# Fitting a nanobody to a mixed surface on QueH

This site on the epoxyqueuosine reductase QueH sets nonpolar side chains from a helix, nearby strands and a loop among charged groups and exposed backbone. A binder has to cover the greasy surface while giving the polar groups partners to replace the water they lose.

Target sequence: MEARDILVHACCGPCSTASIERLLEDGWNPVLYFSNSNIFPQEEAERRYEALLQVAHSYQLQVIHERYDHESWLQSIQGHEMEKEGGLRCEKCFAYNLSQAAAKAQALGFSHFTTTLTVSRFKNSKLIFAVGQQLEGFECIDFKKKGGFEKSVQLSKELGIYRQQYCGCEFSMH

Starting nanobody: DVQLQESGGGLVQAGGSLRLSCAASGSVLDADIMGWWRQAPGKEREFVARIRKGGRTKLADSVKGRFTISIDSAENTLALQMNRLKPEDTAVYYCFADLGRLYWGQGTQVTVSS

All structures and binding changes here come from computation, not measurement. Residues are numbered sequentially along each chain, without an antibody numbering scheme.

In the starting model, all three CDR loops meet the target, while the binder's framework contributes Trp37 against target Ala107 and Phe47 against target Leu108 and Gly109. Each design is made from the running best, initially this nanobody.

## Design 1: R56P

With R56P in place, the binder is predicted to underperform the running best. Binder Arg56, in CDR2, forms a salt bridge with target Asp5. Proline removes the charge and restricts the backbone, and either could matter, but the variant has no reliable pose to tell them apart. Arg56 stays.

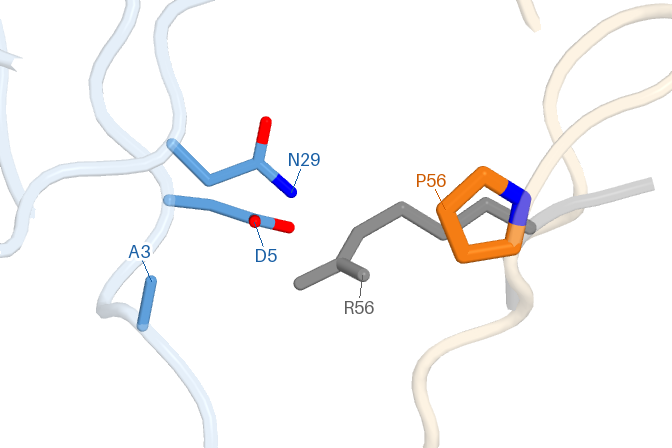
R56P laid onto the earlier pose, with the old side chain gray, the new one orange, and target Ala3, Asp5 and Asn29 blue. Only one of the repeated predictions is pictured each time, with dashes for its possible hydrogen bonds; the text goes by what most predictions agree on, which may be fewer bonds.

## Design 2: F96K

If the binder acquires F96K, the complex is expected to be far less stable. Binder Phe96, in CDR3, rests against target Leu108. The lysine variant cannot be placed with confidence, but trading an aromatic ring for a charge beside a leucine probably costs both packing and hydration. The mutation is dropped.

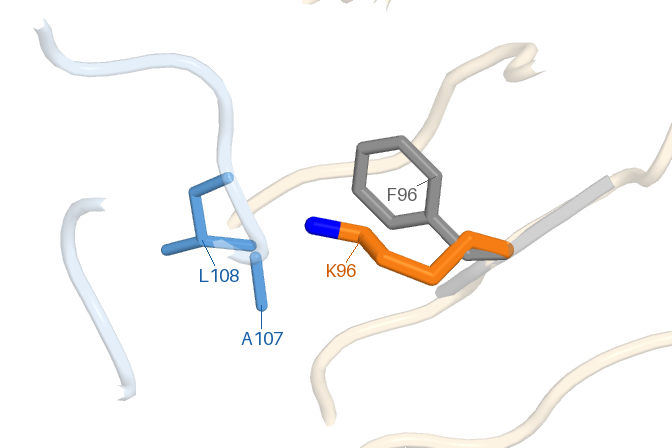
F96K overlaid on the earlier pose, with target Ala107 and Leu108.

## Design 3: R50Q

Relative to the running best, R50Q weakens the predicted association. Binder Arg50, in CDR2, pairs with target Asp5, hydrogen-bonds to the backbone of target Gly109 and lies against target Phe110. Glutamine can donate hydrogen bonds, but it is shorter and neutral, so it probably cannot cover all these roles. Its pose is uncertain, and Arg50 remains.

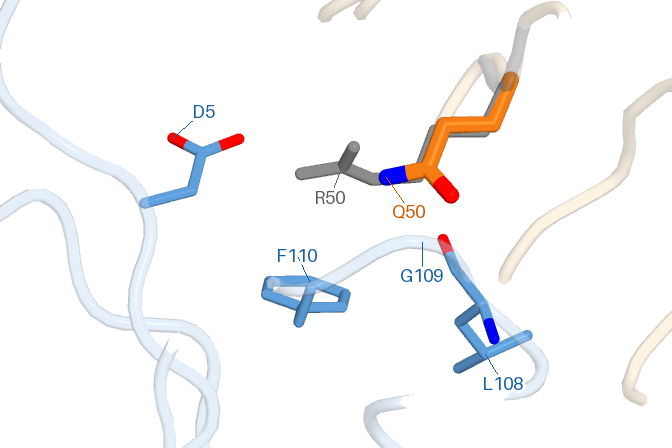
R50Q on the earlier pose, beside target Asp5, Leu108, Gly109 and Phe110.

## Design 4: R50F and F96L

Carrying R50F and F96L, the binder is predicted to fall far behind the running best. Phenylalanine at 50 cannot reproduce the polar bonds to target Asp5 and Gly109, while leucine at 96 offers target Leu108 a smaller surface than the original ring. No dependable pose emerges, and the loss cannot be divided between the mutations. Neither is kept.

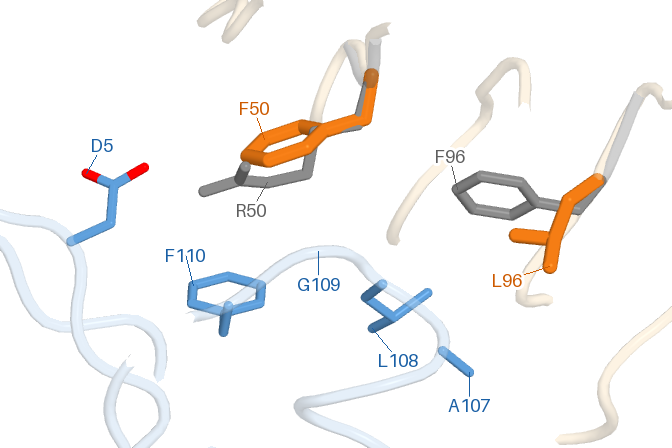
R50F and F96L laid onto the earlier pose, with target Asp5 and Ala107 through Phe110.

## Design 5: R50G

Assuming the binder acquires R50G, the modelled complex is much less stable. Glycine leaves no side chain to reach target Asp5, Gly109 or Phe110, and it may also loosen the binder's backbone. That could explain a larger penalty than glutamine's, though the model settles on no clear arrangement. The starting nanobody remains the running best.

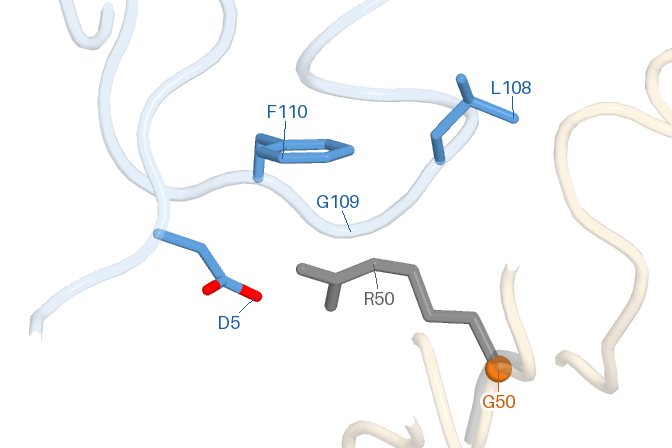
R50G superimposed on the earlier pose, near target Asp5, Leu108, Gly109 and Phe110.

## Design 6: D98E

Compared with the running best, D98E weakens the computed association. Binder Asp98, in CDR3, forms a salt bridge with target Lys104 and sits against both that lysine and target Leu108. Glutamate keeps the charge but adds a methylene, so the loss suggests that reach matters here. No trustworthy pose confirms this, and Asp98 stays.

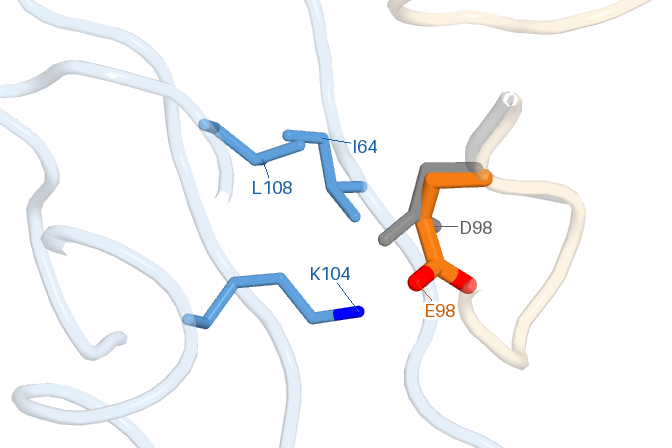
D98E on the earlier pose, with target Ile64, Lys104 and Leu108.

## Design 7: G100H

With G100H in place, the binder is predicted to outbind the running best. Binder Gly100, in CDR3, makes a backbone-to-backbone hydrogen bond with target Arg67, and histidine preserves it. The new contacts appear elsewhere, as binder Lys58 hydrogen-bonds to target Ser111 and the backbone of target Gly109. A small shift in seating may be responsible, since the local contacts do not explain the gain. G100H is carried forward.

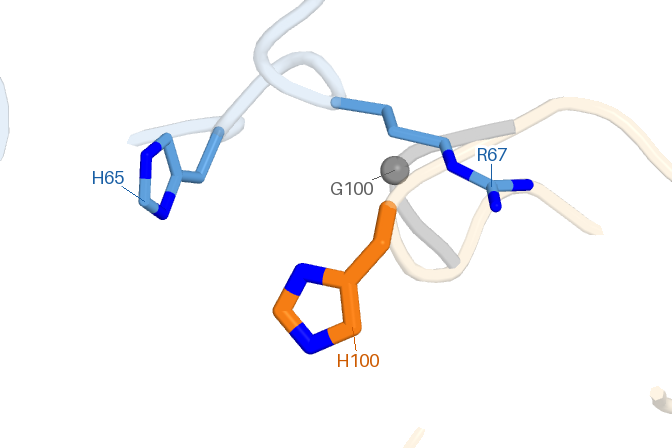
G100H with target His65 and Arg67.

## Design 8: D32S and R50K

Should the binder acquire D32S and R50K, the complex is expected to be far less stable. Binder Asp32, in CDR1, touches target Ile64 and bonds through its backbone to target Gln62. Binder Arg50 still engages target Asp5 and Phe110, with its hydrogen bond now going to the backbone of target Leu108.

Lysine keeps the charge but lacks arginine's flat, multi-donor guanidinium group, which may be what bridges these partners. However, the pose is unresolved and D32S could share the blame. Both mutations are dropped.

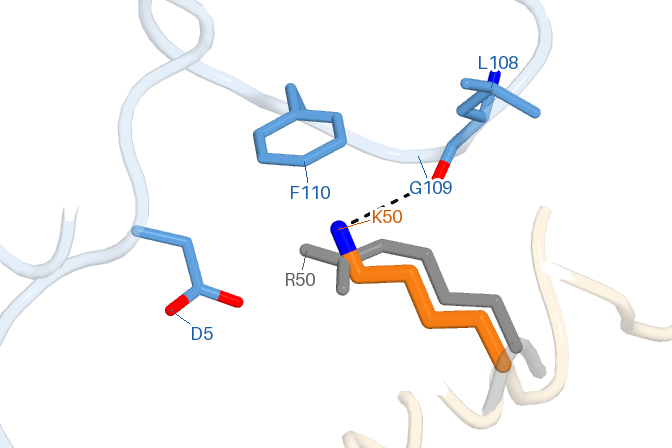
R50K with target Asp5, Leu108, Gly109 and Phe110.

## Design 9: R50A

Relative to the running best, R50A greatly weakens the predicted association. Alanine only grazes target Leu108, giving up arginine's salt bridge, hydrogen bond and packing. Its neighbours suffer too: binder Arg52 loses a salt bridge to target Asp5 and a hydrogen bond to target Gln62, and binder Arg56 leaves target Asn29. Arg50 thus seems to help position CDR2 as a whole, and it is retained.

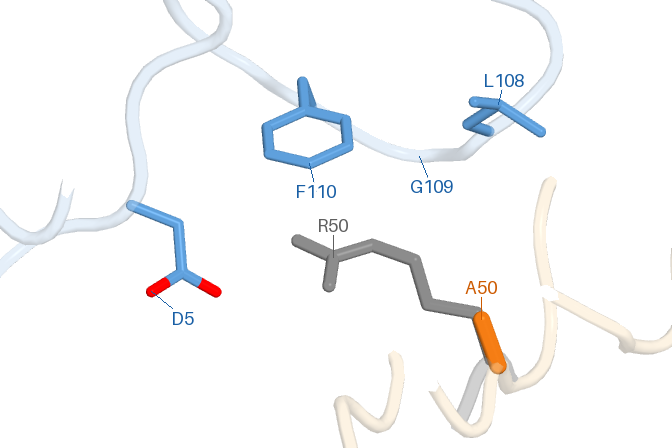
R50A beside target Asp5, Leu108, Gly109 and Phe110.

## Design 10: L29N and I33F

With L29N and I33F in CDR1, the binder is predicted to outperform the running best. Binder Ile33 lies against target Ile64, Leu108 and Phe110, and phenylalanine keeps these contacts while also reaching target Val31. Binder position 29 has no persistent target contact before or after.

Fuller coverage of the nonpolar patch is the likeliest explanation, although I33F is not tested alone. The gain comes even though binder Arg52 loses its Asp5 salt bridge and Val31 contact on the target, and binder Arg56 parts from target Asn29. Both mutations are carried forward.

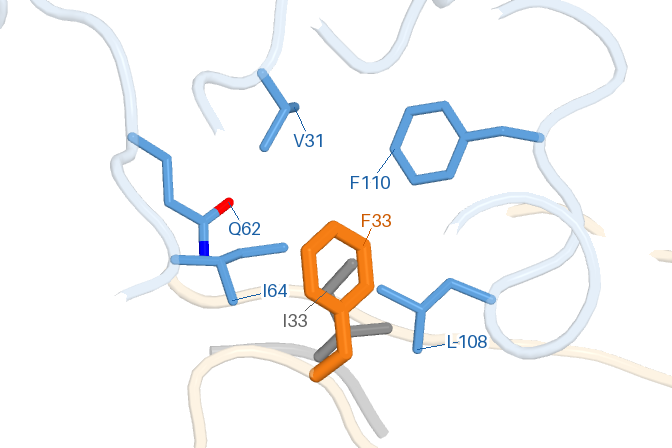
I33F with target Val31, Gln62, Ile64, Leu108 and Phe110.

## Design 11: R52K and D98F

If the binder takes on R52K and D98F, the modelled complex is far less stable. Binder Arg52 touches and hydrogen-bonds to target Gln62, while binder Asp98 pairs with target Lys104. Phenylalanine cannot form that salt bridge and adds bulk where even glutamate is unfavorable. D98F is therefore the stronger suspect, but R52K is not isolated and the variant has no convincing pose. Neither is adopted.

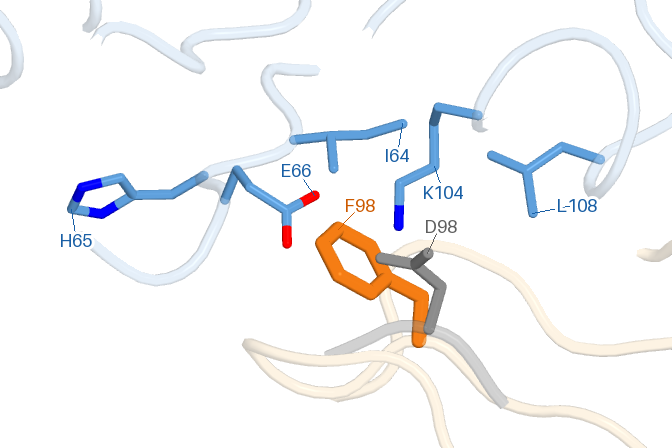
D98F laid onto the earlier pose, with target Ile64, His65, Glu66, Lys104 and Leu108.

## Design 12: D32L and R52Q

Against the running best, D32L and R52Q together strengthen the predicted association. Binder Leu32 gives up the backbone hydrogen bond to target Gln62 and lies along target Gln62, Val63 and Ile64. Binder Gln52 keeps a hydrogen bond to Gln62 without arginine's packing.

Hydrogen bonds also form from the backbone of binder Lys53 to target Gln62, from binder Arg56 to the backbone of target Ala3, and from binder Lys58 to target Ser111. The pair may let CDR1 and CDR2 settle more closely, and both mutations join the running best.

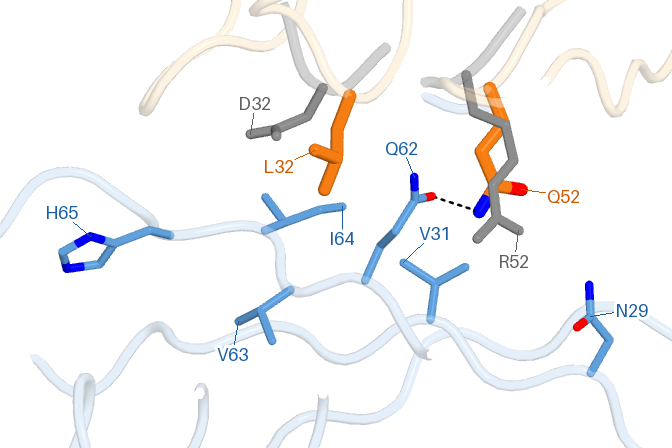
D32L and R52Q with target Asn29, Val31 and Gln62 through His65.

## Design 13: D30N and A31M

With D30N and A31M in place, the binder is expected to underperform the running best. Neither CDR1 position holds a lasting target contact in either form. Elsewhere, binder Leu32 loses target Gln62, and binder Lys58 loses its bonds to target Gly109 and Ser111, while binder Arg56 and Asp98 gain contact with target Asn29 and Leu108, respectively. The effect seems indirect, perhaps through loop shape. Both mutations are dropped.

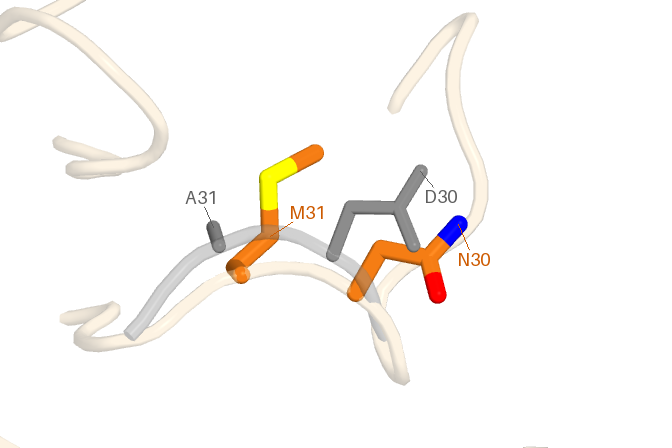
D30N and A31M, with no target residue near enough to be drawn.

## Design 14: D30N and L32D

Assuming the binder acquires D30N and L32D, the complex is predicted to be less stable. Binder Asn30 makes no steady target contact, while the restored Asp32 recovers its backbone bond to target Gln62 and keeps Ile64 but loses Val63. Binder His100 gains contact with target Arg67, but binder Lys53, Arg56 and Lys58 lose their hydrogen bonds to target Gln62, Ala3 and Gly109, respectively. The running best is unchanged.

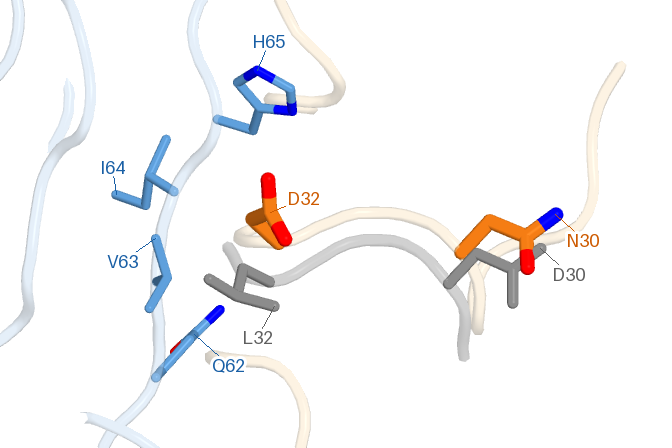
L32D and D30N with target Gln62, Val63, Ile64 and His65.

## Design 15: A31M and L32D

Relative to the running best, A31M and L32D leave the predicted association about the same. Binder Met31 finds no steady partner, and Asp32 replaces leucine's packing with just the backbone bond to target Gln62. The same CDR2 hydrogen bonds disappear as in design 14, so their loss alone does not explain that result.

Among these overlapping pairs, both that contain D30N fare worse, which suggests keeping binder Asp30. Leu32 looks less essential, unless Met31 compensates for its removal. Neither mutation is carried forward.

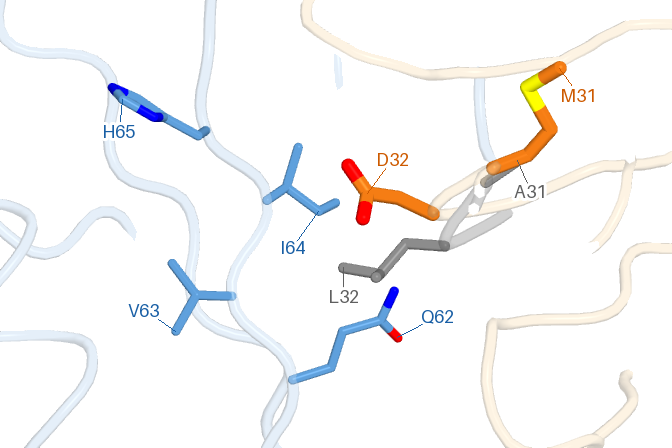
L32D and A31M with target Gln62, Val63, Ile64 and His65.

## The overall best

Design 12 is the overall best, carrying L29N, D32L, I33F, R52Q and G100H. It is predicted to bind far better than the starting nanobody, and its interface is modelled with confidence.

Final sequence: DVQLQESGGGLVQAGGSLRLSCAASGSVNDALFMGWWRQAPGKEREFVARIQKGGRTKLADSVKGRFTISIDSAENTLALQMNRLKPEDTAVYYCFADLHRLYWGQGTQVTVSS

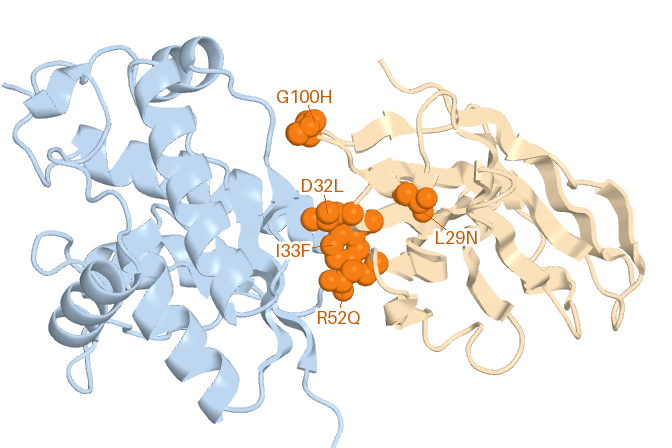
The whole final complex, with the target pale blue, the binder pale orange and side chains that differ from the start as orange spheres.

## What this target wants from a binder

The predictions favor a nonpolar center with well-placed polar partners around it. Binder Phe33 covers target Val31, Ile64, Leu108 and Phe110, supported by binder Phe96 and the unvaried Trp37 and Phe47. Around that center, the binder does best with arginine at 50 and 56 facing target Asp5, and a short acidic side chain, Asp98, facing target Lys104.

At the edges, histidine is favored over glycine at binder position 100, where it meets target His65 and Arg67 in the final model. Binder Leu32 and Gln52 are favored as a pair near target Gln62, though their separate contributions are unresolved.

The predictions argue most consistently against replacing binder Arg50, since every design that does so fares worse. They also disfavor lysine at binder position 96, proline at 56, larger side chains at 98 and, more tentatively, asparagine in place of Asp30.